The target is profilin from octopus.

Target sequence: MENPLMILQEILMKTQHVQQAAIVDARSNMVKASSIGFTLDYEALANFQFAFKNPMLIRERGLEYNKMLYTVVRAEPDVVYAKLDKRGIVLVKTNTFIVVATYIEGMYPSVCVEAVERLADYLKFKNK

Starting nanobody (VHH), numbered sequentially along the chain: EVQLQESGGGLVQAGGSLRLSCAASGSISRIFSAGWYRQAPGKQREVVAVIFGESLIDYVDSVKGRFTISRDNAKNTVYLQMNSLKPEDTAVYYCNVLRISSPPGREWGKGTLVTVSS

Here is the predicted structure of the unmutated complex.
Amino acid sequence: MENPLMILQEILMKTQHVQQAAIVDARSNMVKASSIGFTLDYEALANFQFAFKNPMLIRERGLEYNKMLYTVVRAEPDVVYAKLDKRGIVLVKTNTFIVVATYIEGMYPSVCVEAVERLADYLKFKNK
Amino acid sequence: EVQLQESGGGLVQAGGSLRLSCAASGSISRIFSAGWYRQAPGKQREVVAVIFGESLIDYVDSVKGRFTISRDNAKNTVYLQMNSLKPEDTAVYYCNVLRISSPPGREWGKGTLVTVSS
């Protein structure tokens, strides 16, 4: 992927309905790009990988992120949507990347979700 | 609900050109990004060209140098200029837009048929 920060900004951040976002290498968990001030520690990334591998468990247990438990509203091997009150987290895995995005109060969850799905389509289109 | 109207399809001989248009209408319509997709009979829908905001444009390899996506913000319209058409470009072409409005959403057009004869 050439210029992952530009792709993150143009497809996600400029919608103004994505609070924080990152593009992560799906095999190494290396963060390829992230929004300013967004930190994904090893525990968060391990939990995301676990969620993709265990979608049925995560539907039941929820997704822990930043010491809070989010209610999972959708979980598949390559898609996890979770929410907690007016905030949410969207995870999409492609062949080579994980896209992470969050939204908070005042943002439309549907725009965040649609933007992440469009980024995933773009990555798949580039065979990523 | 946003209404998308695709036009410009038709029958054309190989080597010819067509220009597809996708006009978006509605009381609360602001296009953030758009794309053209196509589906040949018996095949899955595939992306052809995408435009994100004002600056990020990309194409599937098989149409690079032949197709050009563009937009006219004043007309709220997205275009696909298709040159040097080949029989394998035969498909129904769909426009898709992502709008940032209330309610926000992704809208699809009804499609326009492009048939390229040899």

All structures and effects on binding described here are computed by a model rather than measured.

## Mutant 1: S55L/L56F/S102R

The first mutant combines S55L/L56F in CDR2 with S102R in CDR3, and the modelled interface is essentially unchanged. The changes make CDR2 more hydrophobic and add a positive charge to CDR3, but neither design is placed reliably on profilin, so there are no contacts to compare. The starting design remains the template for further changes.

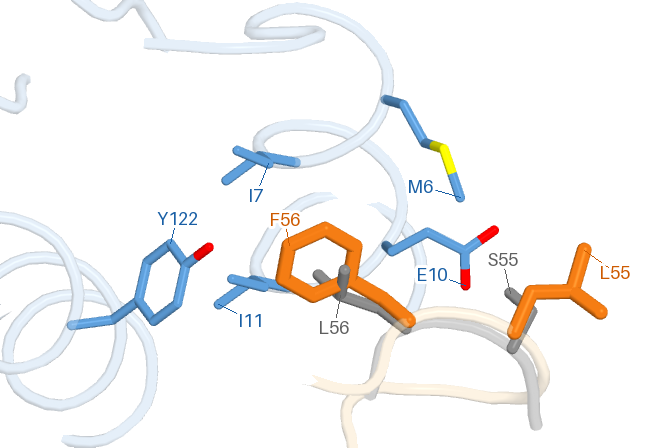
S55L/L56F near target Met6, Ile7, Glu10, Ile11 and Tyr122, with old side chains in gray, new ones in orange and target residues in blue. Only one of the repeated predictions is pictured each time, with dashes for its possible hydrogen bonds; the text follows the consensus of the predictions, so the two can differ.

## Mutant 2: F52R/S102Q/P104D

With F52R/S102Q/P104D, the modelled interface deteriorates. Charged residues replace an aromatic ring in CDR2 and a proline in CDR3, while a CDR3 serine becomes a longer amide. The binding mode is still uncertain, leaving the decline without a structural explanation, and the template is retained.

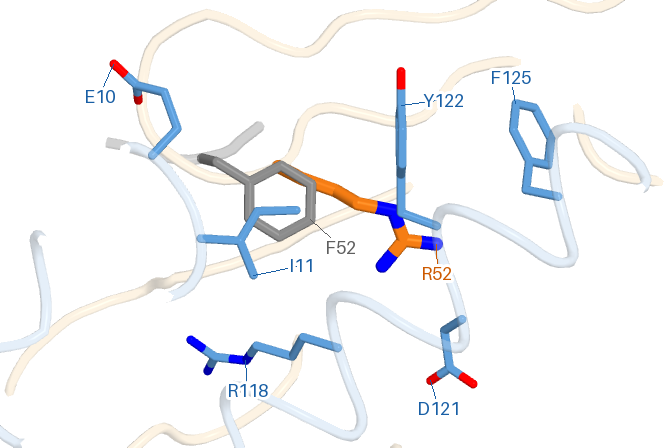
F52R with target Glu10, Ile11, Arg118, Asp121, Tyr122 and Phe125.

## Mutant 3: I100L

The CDR3 change I100L is predicted to stabilize the complex greatly. The nanobody now adopts a well-defined position, with its Leu100 resting against target Thr15. Leucine and isoleucine are equal in size, but leucine branches farther from the backbone, which may let the loop settle more easily against the target helix. This mutant becomes the template.

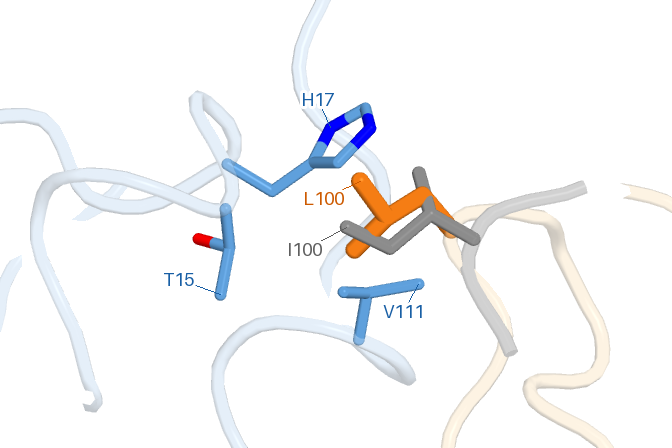
I100L beside target Thr15, His17 and Val111.

## Mutant 4: F32W/Y59L/R106K

Introducing F32W/Y59L/R106K makes the modelled interface deteriorate sharply. In the template, Phe32 of CDR1 lies against target Lys14 and Thr15, and Tyr59 of CDR2 grazes target Phe125. Arg106 of CDR3 forms salt bridges with target Glu114 and Asp121. The mutant loses its defined placement. A bulkier ring at position 32 could be responsible, but its effect cannot be separated from the other changes.

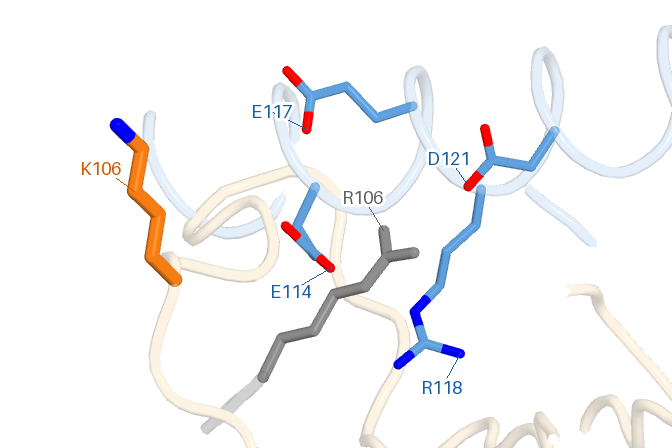
R106K, with the mutant laid onto the template's pose, near target Glu114, Glu117, Arg118 and Asp121.

## Mutant 5: F32L/F52M/P104Y

F32L/F52M/P104Y is expected to destabilize the complex severely. Besides altering binder Phe32, it removes the Phe52 ring from target Ile11 and Tyr122, and Pro104 from target Ser110, Val111 and Glu114. No dependable arrangement of the chains remains. Leucine and methionine lack a flat aromatic face, and tyrosine lacks proline's backbone restraint, so both packing and loop shape may suffer.

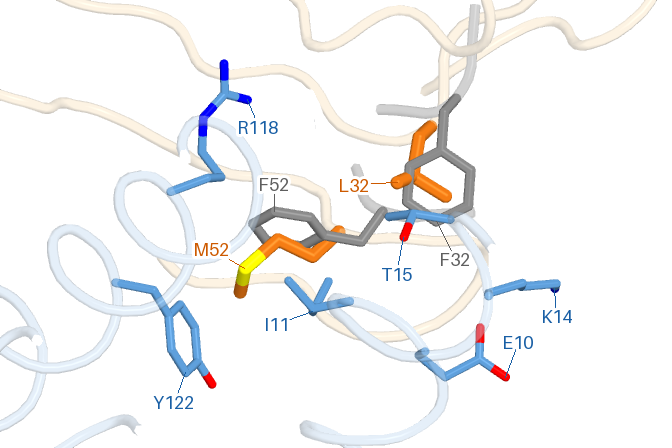
F32L/F52M among target Ile11, Lys14, Thr15 and Tyr122.

## Mutant 6: R106T

R106T leaves the predicted stability of the complex about where it was. Binder Thr106 still touches target Glu114, giving up the arginine's salt bridges but also removing a positive charge from beside target Arg118. Elsewhere, hydrogen bonds from binder Asn96 and Val97 to Arg118 disappear, while new packing includes binder Leu98 against target Val111. These gains and losses plausibly cancel, and the template keeps Arg106.

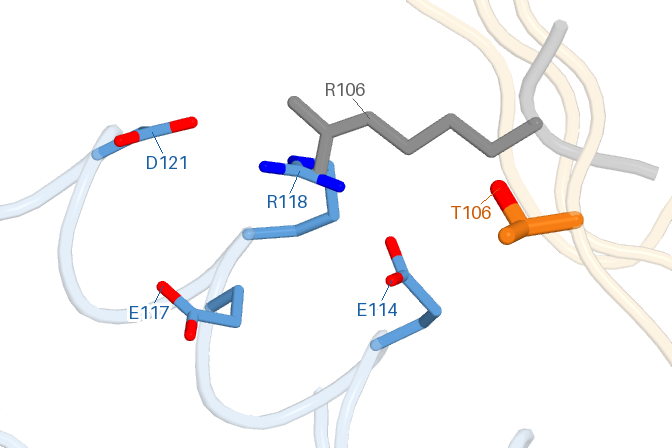
R106T facing target Glu114, Glu117, Arg118 and Asp121.

## Mutant 7: F32Y/V50I/F52Y

Under F32Y/V50I/F52Y, the modelled interface deteriorates markedly. Each phenylalanine gains a hydroxyl, and binder Val50, which shares target Tyr122 with Phe52, grows by one carbon. Although the changes look conservative, the nanobody can no longer be positioned with confidence. This surface may have little room for extra bulk or buried polar groups, though no single change can be blamed.

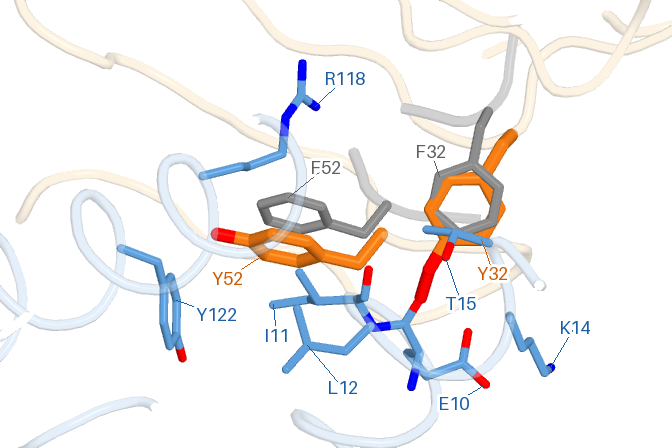
F32Y/F52Y with target Glu10, Ile11, Lys14, Thr15 and Tyr122.

## Mutant 8: S55R/S101G/R106T

S55R/S101G/R106T is predicted to stabilize the complex substantially. Where binder Ser55 makes a hydrogen bond to target Glu10, Arg55 offers a salt bridge, packing and a backbone hydrogen bond, despite lying near the like-charged target Lys14. Neighbouring binder Glu54 gains a salt bridge to Lys14 and a backbone hydrogen bond to Glu10, whose negative charge it also approaches.

In CDR3, Gly101 gives up the serine's marginal contacts, and Thr106 meets target Val111 and Glu114. Since R106T alone is neutral, charge pairing in CDR2 is a plausible source of the gain, although glycine's flexibility or the combination may matter. All three changes enter the template.

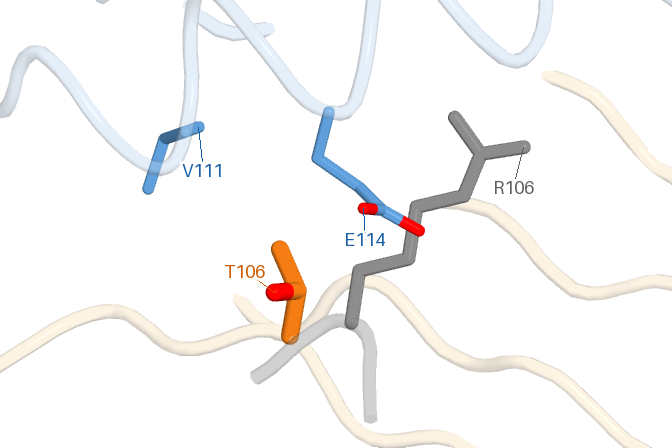
R106T, with the previous binder laid onto the new pose, beside target Val111 and Glu114.

## Mutant 9: Y59N

Y59N causes a large deterioration of the modelled interface. Binder Tyr59 only brushes target Phe125, and Asn59 makes no persistent contact, a difference that hardly explains the outcome. Binder Tyr37 gains contact with target Asp121, but binder Glu54 loses its bonds to target Glu10 and Lys14. The ring at position 59 may therefore support the conformation of CDR2, and it stays in the template.

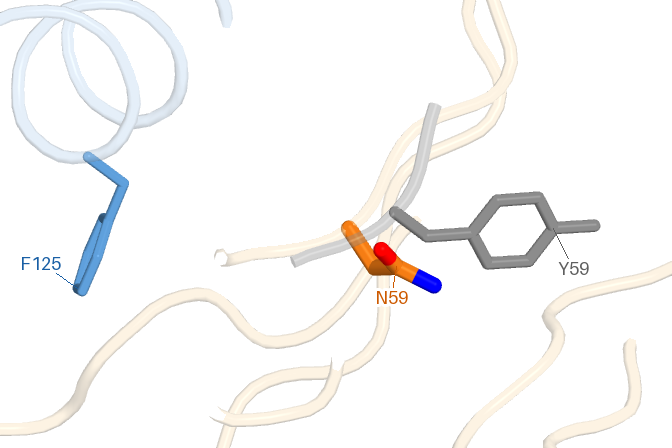
Y59N next to target Phe125.

## Mutant 10: L56Y

The CDR2 change L56Y is predicted to destabilize the complex. Binder Leu56 spans the target's helices, touching Met6, Glu10 and Ile11 on one side and Tyr122 on the other. Tyr56 reaches target Ile7 but loses Glu10 and Tyr122, and binder Glu54 again loses its bonds. The long, rigid ring probably fits this site poorly and shifts the loop.

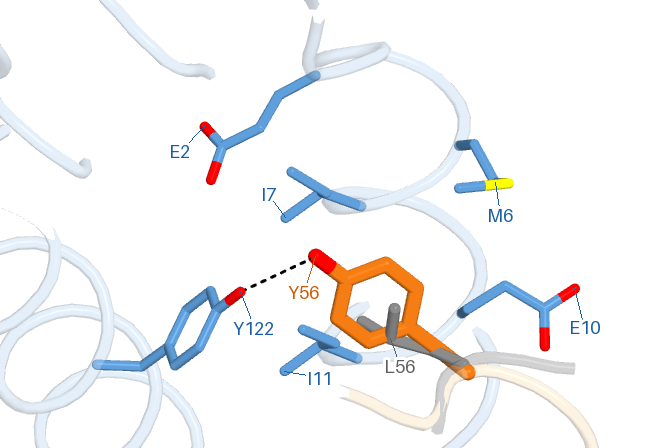
L56Y among target Met6, Ile7, Glu10, Ile11 and Tyr122.

## Mutant 11: L56V

When L56V shortens the same side chain, the modelled interface also deteriorates. Binder Val56 keeps target Met6, Glu10 and Tyr122 but no longer reaches Ile11, and the salt bridge from binder Glu54 to target Lys14 is lost. Together with the tyrosine mutant, this suggests that leucine's length and shape suit the site, and the template keeps it.

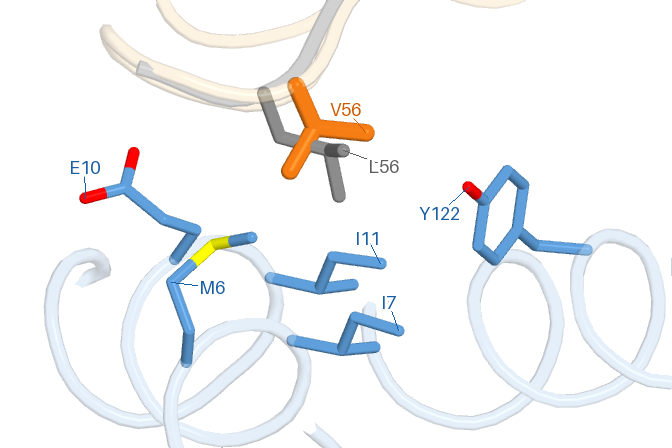
L56V with target Met6, Ile7, Glu10, Ile11 and Tyr122.

## Mutant 12: L98F

With L98F in CDR3, the modelled interface improves. Binder Leu98 contacts target Val111 and Ala115, and Phe98 extends this along the helix to Glu114 and Arg118. The small alanine probably leaves room for a ring to lie against the aliphatic parts of its charged neighbours. Some contacts elsewhere are lost, but binder Phe32 reaches target Ile11, and binder Asn96 moves its hydrogen bond from target Glu114 to Arg118. Phe98 is carried forward.

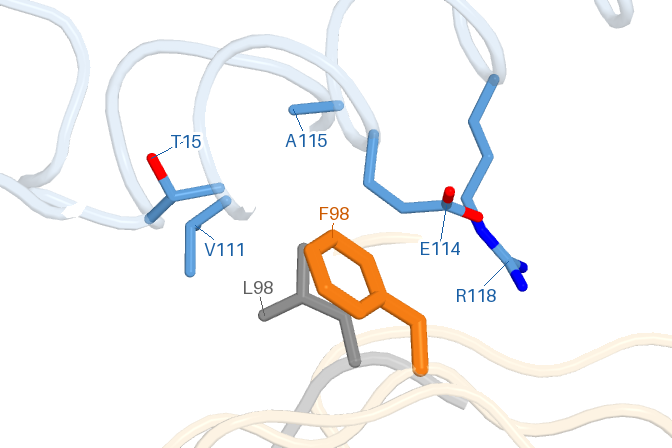
L98F near target Thr15, Val111, Glu114, Ala115 and Arg118.

## Mutant 13: L100F

L100F is computed to destabilize the complex. Binder Phe100 rests on target Thr15 just as leucine does, and binder Phe52 even gains a contact with target Glu10, so the contacts do not account for the decline. Because isoleucine also fares worse here, the position appears sensitive to shape as well as hydrophobicity. Leu100 is retained.

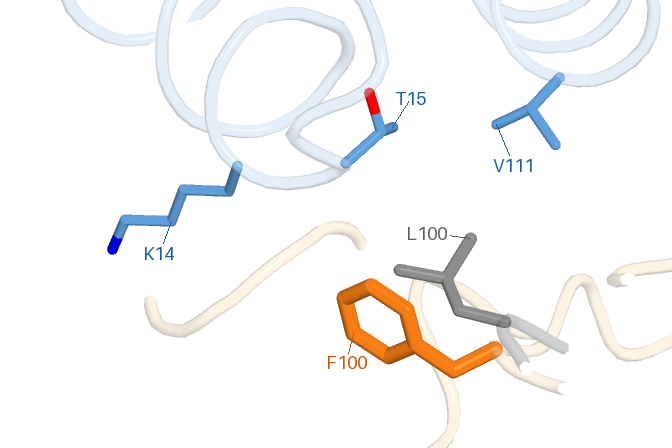
L100F beside target Lys14, Thr15 and Val111.

## Mutant 14: S33R/F98D/P104Y

After S33R/F98D/P104Y, the modelled interface deteriorates drastically, and the binding mode becomes uncertain. Ser33 of CDR1 lies just within reach of target Arg118, so an arginine there may be repelled. Binder Asp98 puts a charge where the ring covers target Val111 and Ala115, and Tyr104 replaces the proline that meets target Tyr108 and Val111. Any of these could contribute, and none is kept.

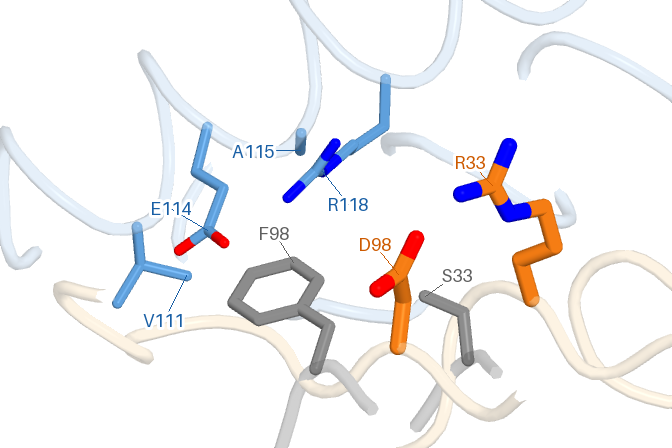
S33R/F98D with target Val111, Glu114, Ala115 and Arg118.

## Mutant 15: L56E

L56E is predicted to destabilize the complex strongly. In the current template, Leu56 nestles among target Met6, Ile7, Glu10, Ile11 and Tyr122, whereas the mutant has no reliable placement. A carboxylate here would probably have to shed water in a largely nonpolar site while facing the negative charge of Glu10. The template is unchanged.

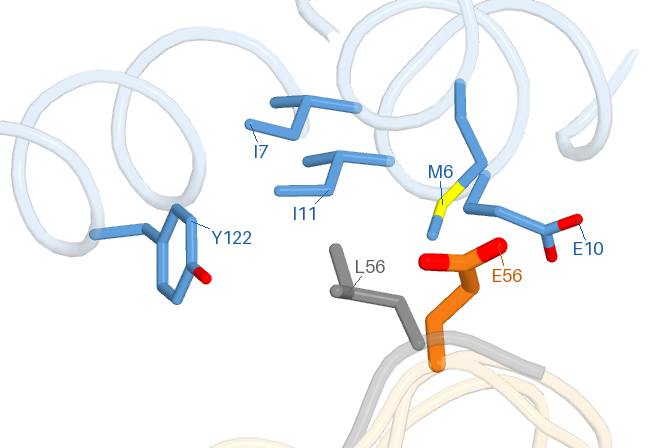
L56E, with the mutant laid onto the template's pose, among target Met6, Ile7, Glu10, Ile11 and Tyr122.

## Mutant 16: F52W

F52W makes the modelled interface deteriorate steeply. Binder Trp52 retains the phenylalanine's contacts with target Ile11 and Tyr122, but binder Val50 and Leu56 both lose contact with that tyrosine. The larger indole seems to wedge its neighbours away. New hydrogen bonds from binder Ser33 and Thr106 to target Arg118 and Glu114, respectively, apparently fail to compensate, and Phe52 stays.

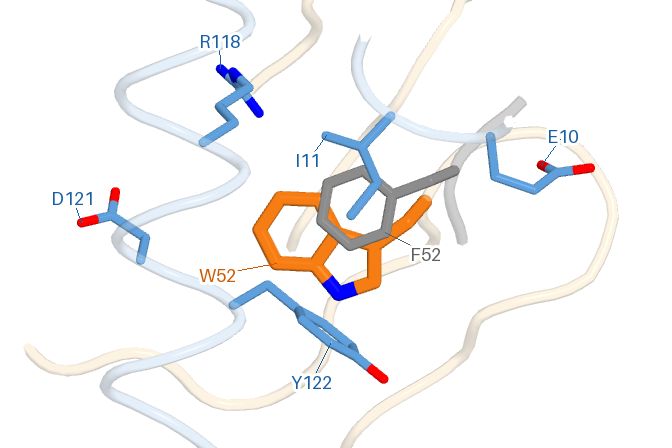
F52W near target Glu10, Ile11, Arg118, Asp121 and Tyr122.

## What the predictions favor

The best design overall carries S55R/L98F/I100L/S101G/R106T, and its modelled interface is confidently defined and greatly improved over the start.

Final sequence: EVQLQESGGGLVQAGGSLRLSCAASGSISRIFSAGWYRQAPGKQREVVAVIFGERLIDYVDSVKGRFTISRDNAKNTVYLQMNSLKPEDTAVYYCNVFRLGSPPGTEWGKGTLVTVSS

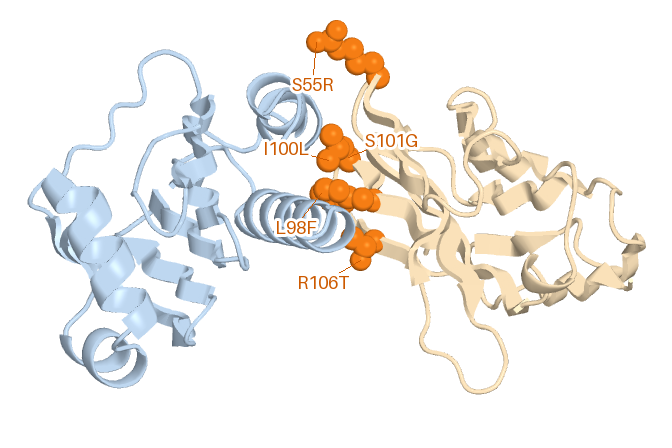
The whole final complex, with profilin in pale blue, the nanobody in pale orange and the side chains that differ from the start as orange spheres.

The predictions favor a binder that lays closely fitted hydrophobic side chains across profilin's N-terminal and C-terminal helices. Binder Val50, Phe52 and Leu56 gather around target Tyr122, with the latter two also covering target Ile11. Binder Phe32 and Leu100 meet target Thr15, while binder Phe98 and Pro104 cover the surface around target Val111. Single changes support phenylalanine at binder positions 52 and 98, leucine at 56 and 100, and retaining Tyr59 despite its slight contact.

Around this core, the favored design has complementary polar groups: binder Glu54, Arg55 and Asp58 pair with target Lys14, Glu10 and Lys126, respectively, and binder Asn96 hydrogen-bonds to target Arg118. The salt bridges from binder position 106 appear dispensable, since threonine serves about as well as arginine.

The predictions argue against an acidic or shorter side chain at binder position 56, and against extra bulk such as Trp52, Tyr56 or Phe100. Replacing Phe32 or Pro104 also looks risky, although these changes are only tested in combination. Among the single changes, a larger side chain is predicted to help only at position 98, where the ring extends existing packing along the target helix.